The target is a glyoxalase/fosfomycin resistance/dioxygenase domain-containing protein.

Target sequence: MQHLSNWIEIPVKDLPRAKKFYAQLFKAEFFDMKMGPLQYALFPTKDQYNSGALVQGDGYEPAQNGLLVYLNGGDDLNDILKQVKKSGGKVVMDKTFMGEEAGHVGIFIDTEGNRLGLQSMK

Starting nanobody binder, numbered sequentially along the chain: EVQLVESGGRLVRTGGSLRLSCAASGSTSSINVMGWFRQAPGKEREVVALIRVFTGSTWHADFVKGRFTISRDNAKNTVYLQMNSLKPEDTAVYYCAAAVVRRRKMYWGQGTQVTVSS

A model of the two together, with the target as the first chain:
């Protein structure tokens, strides 16, 4: 198994609001796909794989508990956490060193109510 | 690539029933969602029903709720639309669609005509 995850879906209540938030965090230009009430905004990817989408539709409910996904924090996840605060999210765990092999982590709540992690080596 | 072939469209009387089929072939293992759309003369294409391939979860538009049912045969990569209590307003070309979300592709069939006479 080369990667644990093949695809990640982040449930959202307001797709335009969520797109703005995540675009500001990751400087992302989304690709939209709509099938009636089921709406996707796909994160960009250089290799067309191993990414994810913001999804609005029946059965996609934001949550602060349960599964916790640690997203790619780039070179320094603190740059993303600063943007979380500016973009209407909430930082619930500031950048924390977890050791030389694990690097740094942080946790935030997005504009939709999801709790997500970030990880970077610096 | 994914190819979709619809069948089963025909003329039926008001109150009648009809079952549409859509067979998917080609690179079908990555299909996330399949569904039925329709387009009546002078109107925009509208979604009728959806089925999520991996969960089997279904959704139906309010204007067909209780009358139409989407289903899928996983072994044959085929989705169906069971259409009951048909009305003249259901007259349209019905299109099968499949989304492969992570490849950013939406595939469409050529459509099948359903005509409901008074």
């Amino acid at each position: 198994m080369q990667h644990l995850s093949n695809w990640i879906e982040i449930p959202v209540k307001d797709l335009p609001r969520a797109k703005k938030f995540y675009a500001q965090l990751f400087k992302a230009e989304f690709f939209d796909m709509k099938m009636g009430p089921l709406q996707y905004a796909l994160f960009p990817t250089k290799d067309q794989y191993n990414s994810g989408a913001l999804v609005q539709g029946d059965g996609y409910e934001p949550a602060q508990n349960g599964l916790l996904v640690y997203l790619n924090g780039g070179d320094d996840l603190n740059d993303i956490l600063k943007q979380v605060k500016k973009s209407g999210g909430k930082v619930v765990m500031d950048k924390t060193f977890m050791g030389e092999e694990a690097g740094h982590v942080g946790i935030f709540i997005d504009t939709e109510g999801n709790r997500l992690g970030l990880q970077s080596m610096k | 690539e994914v190819q979709l072939v619809e069948s089963g469209g025909r003329l039926v009387r008001t109150g009648g029933s009809l079952r549409l089929s859509c067979a998917a072939s080609g690179s079908t293992s990555s299909i996330n969602v399949m569904g039925w759309f329709r387009q009546a003369p002078g109107k925009e294409r509208e979604v009728v029903a959806l089925i999520r391939v991996f969960t089997g979860s279904t959704w139906h538009a309010d204007f067909v709720k209780g009358r139409f049912t989407i289903s899928r045969d996983n072994a044959k990569n085929t989705v169906y639309l069971q259409m009951n209590s048909l009305k003249p307003e259901d007259t349209a070309v019905y299109y099968c669609a499949a989304a492969v979300v992570r490849r950013r592709k939406m595939y469409w069939g050529q459509g099948t005509q359903v005509t409901v006479s008074s």

All structures and effects on binding described here are computed, not measured.

## Trial 1: Arg103 in CDR3

True or false: would R103W cost the binder some binding? False; binding is predicted to hold. Neither arginine nor tryptophan keeps a lasting contact with the target, so the starting design remains the running best.

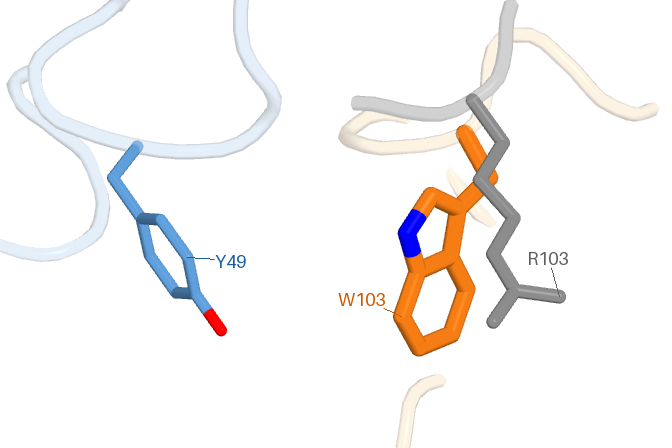
R103W and target Tyr49, with the old side chain gray, the new one orange and the target residue blue. The close-ups each come from a single predicted structure, whose polar contacts are dashed; the text follows the consensus of the predictions, so the two can differ.

## Trial 2: Leu50 in CDR2

How should L50I compare with the running best? Predicted binding improves, and the change is kept. Leucine rests against target Met35, while isoleucine also reaches target Pro37. Both are hydrophobic and equal in size, so branching closer to the backbone probably fits this nonpolar patch better.

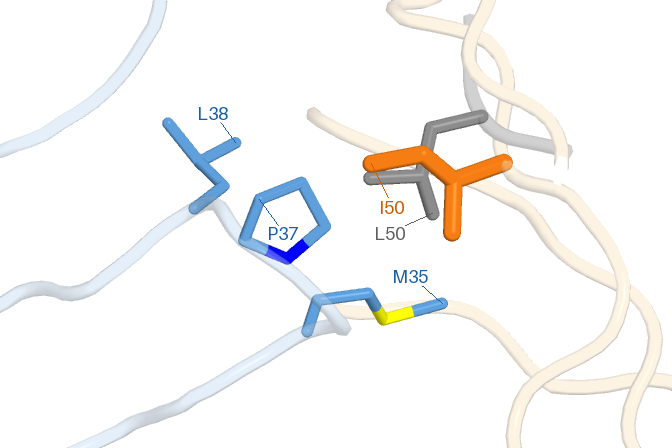
L50I with target Met35, Pro37 and Leu38.

## Trial 3: Met34 in CDR1

Does M34F enhance binding? No, predicted binding is essentially unaltered, and the binder keeps Met34. Either side chain only grazes target Met35, so the aromatic ring adds no real packing.

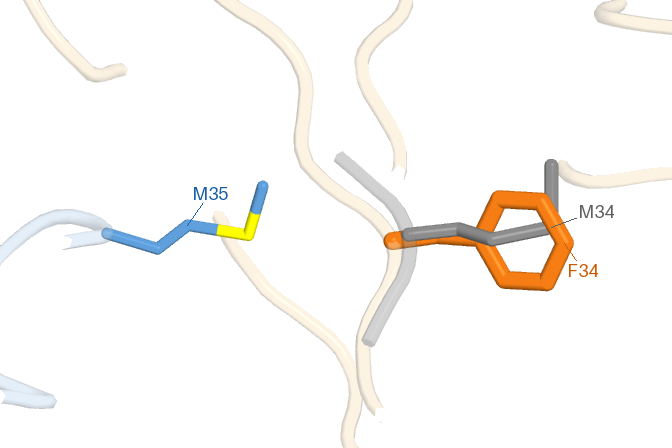
M34F beside target Met35.

## Trial 4: Ile50 in CDR2

What does I50D do to affinity? It sharply reduces predicted affinity, so Ile50 stays. Isoleucine lies against target Met35 and Pro37, whereas the aspartate variant cannot be placed reliably on the target. A likely reason is the cost of burying a negative charge against nonpolar side chains.

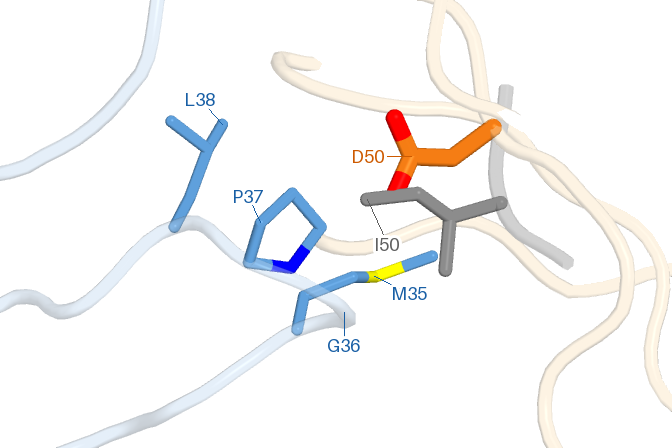
I50D with target Met35, Gly36, Pro37 and Leu38.

## Trial 5: Ala99 in CDR3

Is A99M bad news for binding? No, the prediction is good news, and Met99 joins Ile50 in the running best. Alanine hardly reaches target Met33 and Met35. Methionine presses against both, as well as target Lys34 and Tyr40. Its long, flexible, nonpolar side chain appears to fill space over these strands that alanine leaves empty.

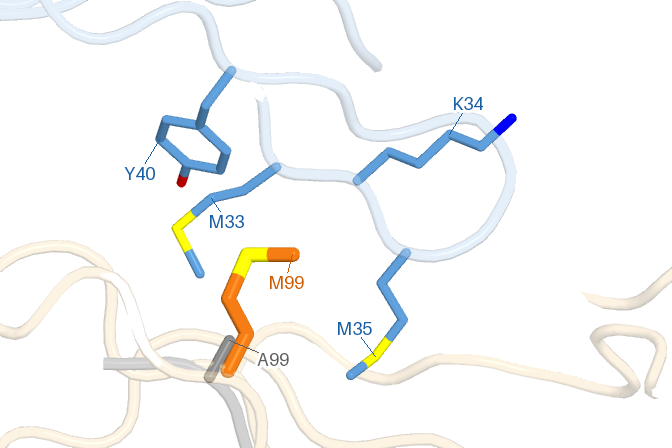
A99M with target Met33, Lys34, Met35 and Tyr40.

## Trial 6: Trp59 in CDR2

True or false: would W59M weaken binding? True, some predicted binding is lost, and Trp59 stays. Both residues meet target Pro37, but a broad aromatic face probably cradles the proline ring better than a thin, flexible chain does.

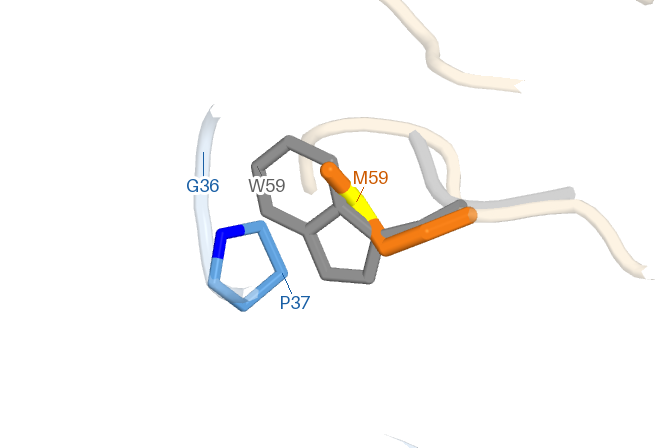
W59M with target Gly36 and Pro37.

## Trial 7: Arg102 in CDR3

What outcome should we expect from R102I? Binding is predicted to be comparable, so Arg102 remains. In the running best, arginine has no persistent partner. Isoleucine leans on target Trp7 and makes a backbone hydrogen bond to target Asn50, while binder Asn32 gains a hydrogen bond to target Tyr40. The contacts do not explain why these additions bring no benefit.

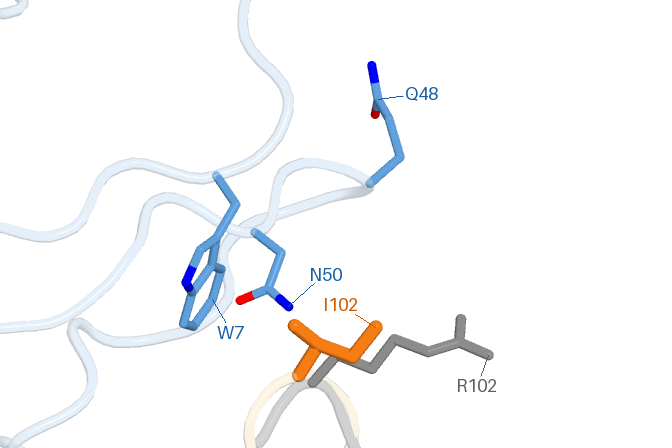
R102I with target Trp7, Gln48 and Asn50.

## Trial 8: Met99 in CDR3

Is binding enhanced by M99L? No, predicted binding is diminished, and Met99 stays. Leucine still meets target Met33, Met35 and Tyr40 but loses target Lys34. Methionine's longer, unbranched shape therefore seems to matter alongside its hydrophobicity.

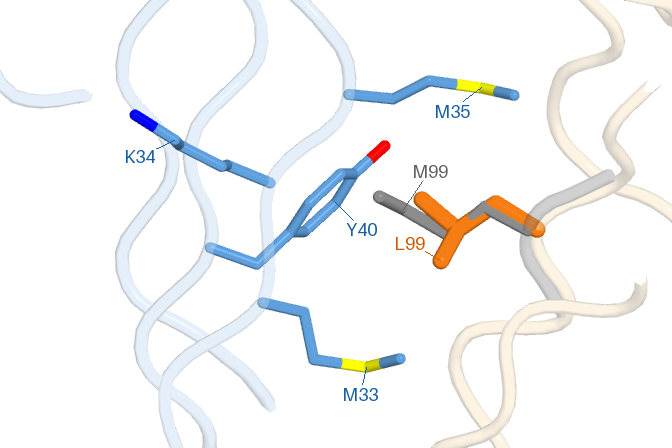
M99L with target Met33, Lys34, Met35 and Tyr40.

## Trial 9: Val101 in CDR3

How does V101L affect affinity? It leaves predicted affinity about the same, and Val101 is retained. Valine sits against target Trp7, Tyr40 and Leu42. Leucine gives up the Leu42 contact, while binder Ile50 picks up target Leu38, so the loss and gain may cancel.

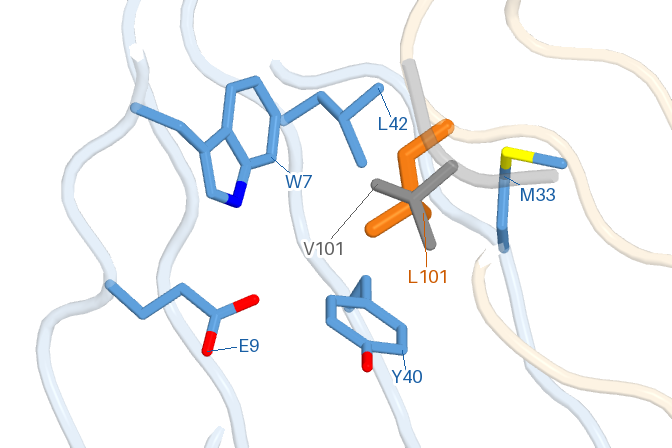
V101L with target Trp7, Glu9, Met33, Tyr40 and Leu42.

## Trial 10: Arg103 in CDR3

Does R103A spell trouble for binding? No, it is predicted to be neither good nor bad, and it is not adopted. Like arginine and tryptophan, alanine finds no steady partner on the target, which probably explains this position's tolerance.

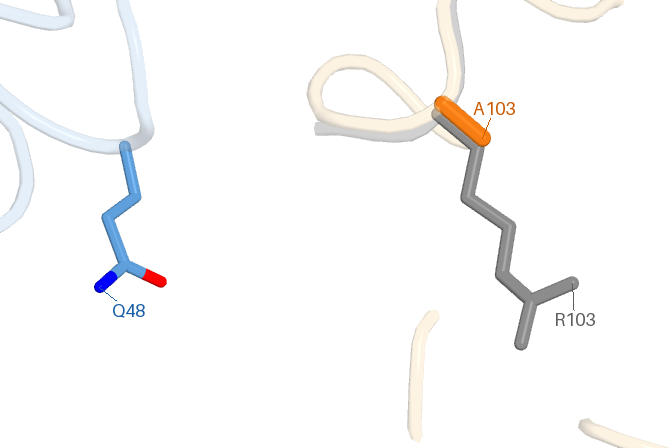
R103A with target Gln48.

## Trial 11: Lys105 in CDR3

True or false: would K105R sacrifice some binding? False; modelled binding is retained, and Lys105 stays. Both side chains are long and positively charged, and both merely brush target Met33.

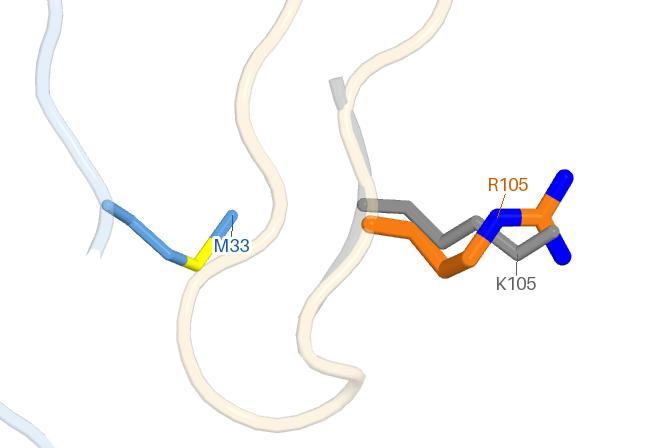
K105R beside target Met33.

## Trial 12: Ala98 in CDR3

How should A98W fare against the running best? Binding is predicted to be impaired, so Ala98 stays. Both residues only skim target Met35, leaving the loss unexplained by contacts. The bulky ring may crowd the binder's own structure at the base of CDR3.

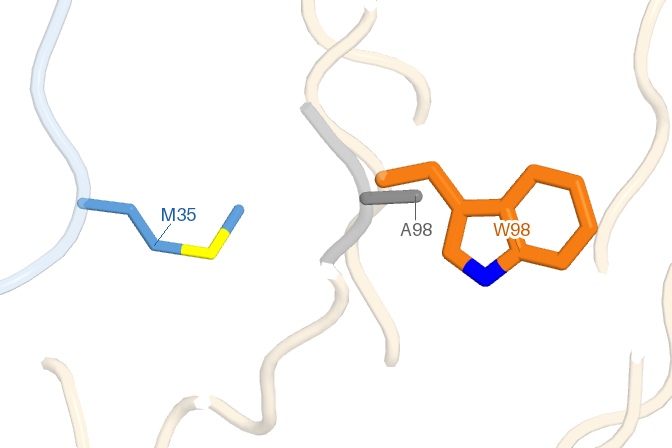
A98W beside target Met35.

## Trial 13: Gly35 in CDR1

Does G35N strengthen binding? No, predicted binding is greatly diminished, and the binder keeps Gly35. Glycine lightly touches target Met35, while the asparagine variant yields no trustworthy bound arrangement. A polar side chain here may intrude on the space that the target's methionine needs.

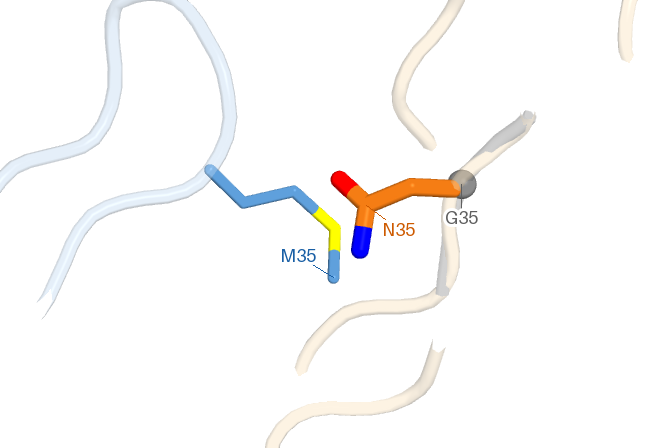
G35N laid onto the earlier design's pose, with target Met35.

## Trial 14: Met34 in CDR1

What happens to affinity with M34R? Predicted affinity hardly moves, and the change is dropped. Arginine, like methionine, makes only glancing contact with target Met35. Since phenylalanine is tolerated too, this side chain probably contributes little to the interface.

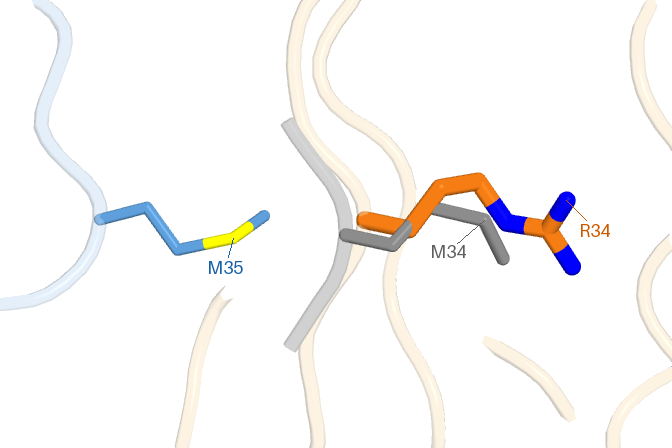
M34R beside target Met35.

## Trial 15: Arg52 in CDR2

Is R52W bad news for the binder? Yes, predicted binding falls, and Arg52 stays. Both residues lie against target Leu38, but only arginine forms a hydrogen bond to the backbone of target Asp58. Losing that polar anchor is the likely cost.

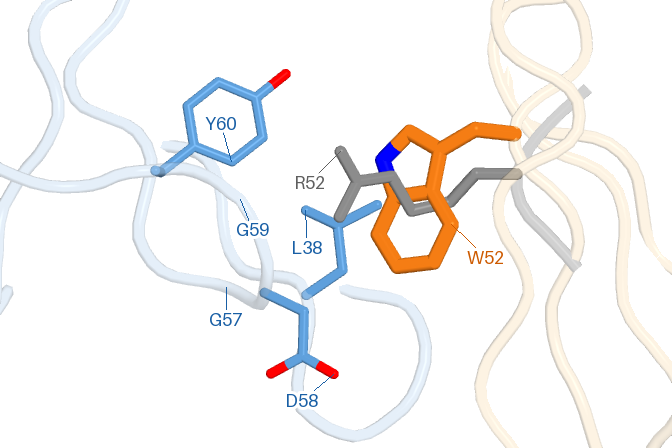
R52W with target Leu38, Gly57, Asp58, Gly59 and Tyr60.

## Trial 16: Val100 in CDR3

True or false: would V100A cost some binding? False; the binder is predicted to gain, and Ala100 enters the running best. Both residues scarcely touch target Met33, but elsewhere binder Asn32 gains a hydrogen bond to target Tyr40 and binder Met106 settles against target Met33. The smaller side chain may let the loops seat better. The Asn32 bond also appears with R102I, without benefit, so it may not suffice alone.

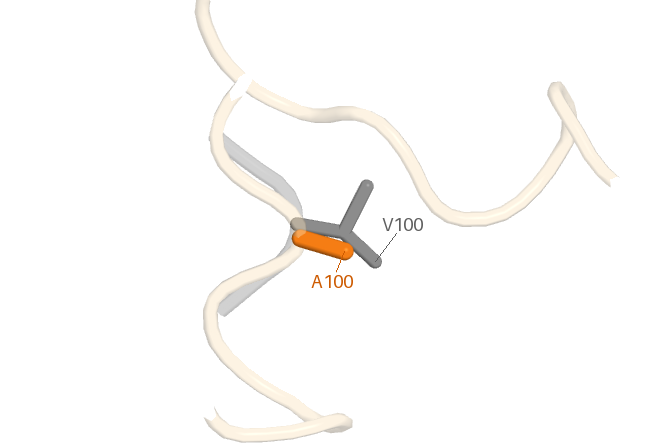
V100A, with no target residue near enough to be drawn.

## Trial 17: Lys105 in CDR3

With Ala100 in place, what should we expect from K105R? Predicted binding is again comparable, and Lys105 stays. Either residue still only grazes target Met33.

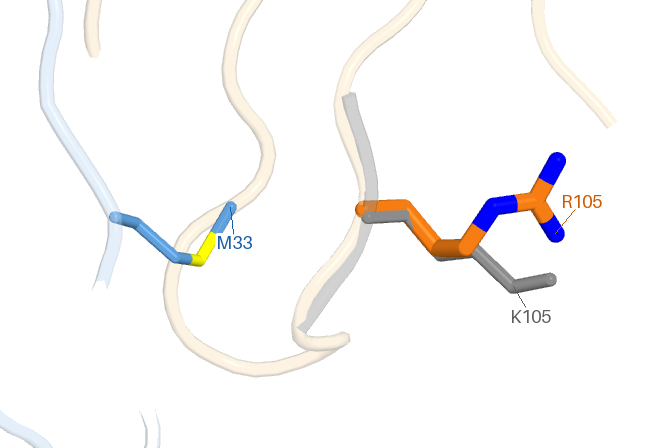
K105R with target Met33.

## The overall best

The best design carries L50I/A99M/V100A and is predicted to bind far better than the start, with a confidently modelled interface.

Final sequence: EVQLVESGGRLVRTGGSLRLSCAASGSTSSINVMGWFRQAPGKEREVVAIIRVFTGSTWHADFVKGRFTISRDNAKNTVYLQMNSLKPEDTAVYYCAAMAVRRRKMYWGQGTQVTVSS

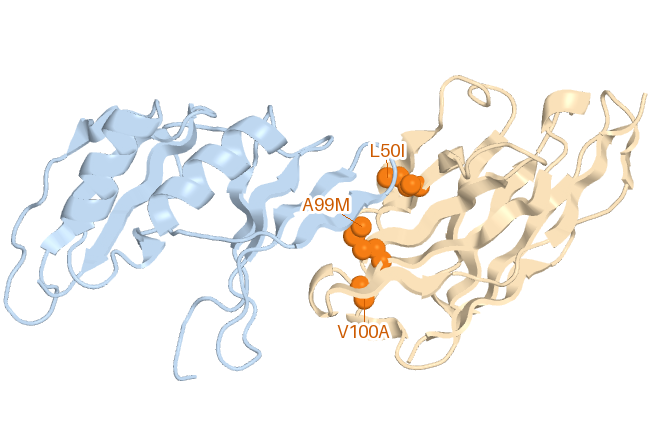
The final complex, with the target pale blue, the binder pale orange and the side chains of L50I/A99M/V100A as orange spheres.

The predictions favor a hydrophobic surround for target Met35, built from binder Val33, Phe37, Ile50, Met99 and Met106. Of the residues tried, isoleucine suits position 50 best, and long, flexible methionine suits position 99. Nearby, they favor aromatic Trp59 against target Pro37 and accept valine or leucine at binder position 101, against target Tyr40.

Binder arginines combine packing with hydrogen bonds to the target's backbone: Arg52 bonds to target Asp58, Arg102 to target Asn6 and Arg104 to target Phe43. Arg52 appears worth keeping, whereas Arg102 can give way to isoleucine and Arg104 is untested. Binder positions 34, 103 and 105 tolerate the changes tried but gain nothing.

The predictions also favor staying small at binder Gly35, Ala98 and Ala100, although these hardly touch the target. They argue against bulk at position 98 and, most strongly, against aspartate at position 50 or asparagine at position 35, both close to the target's Met35.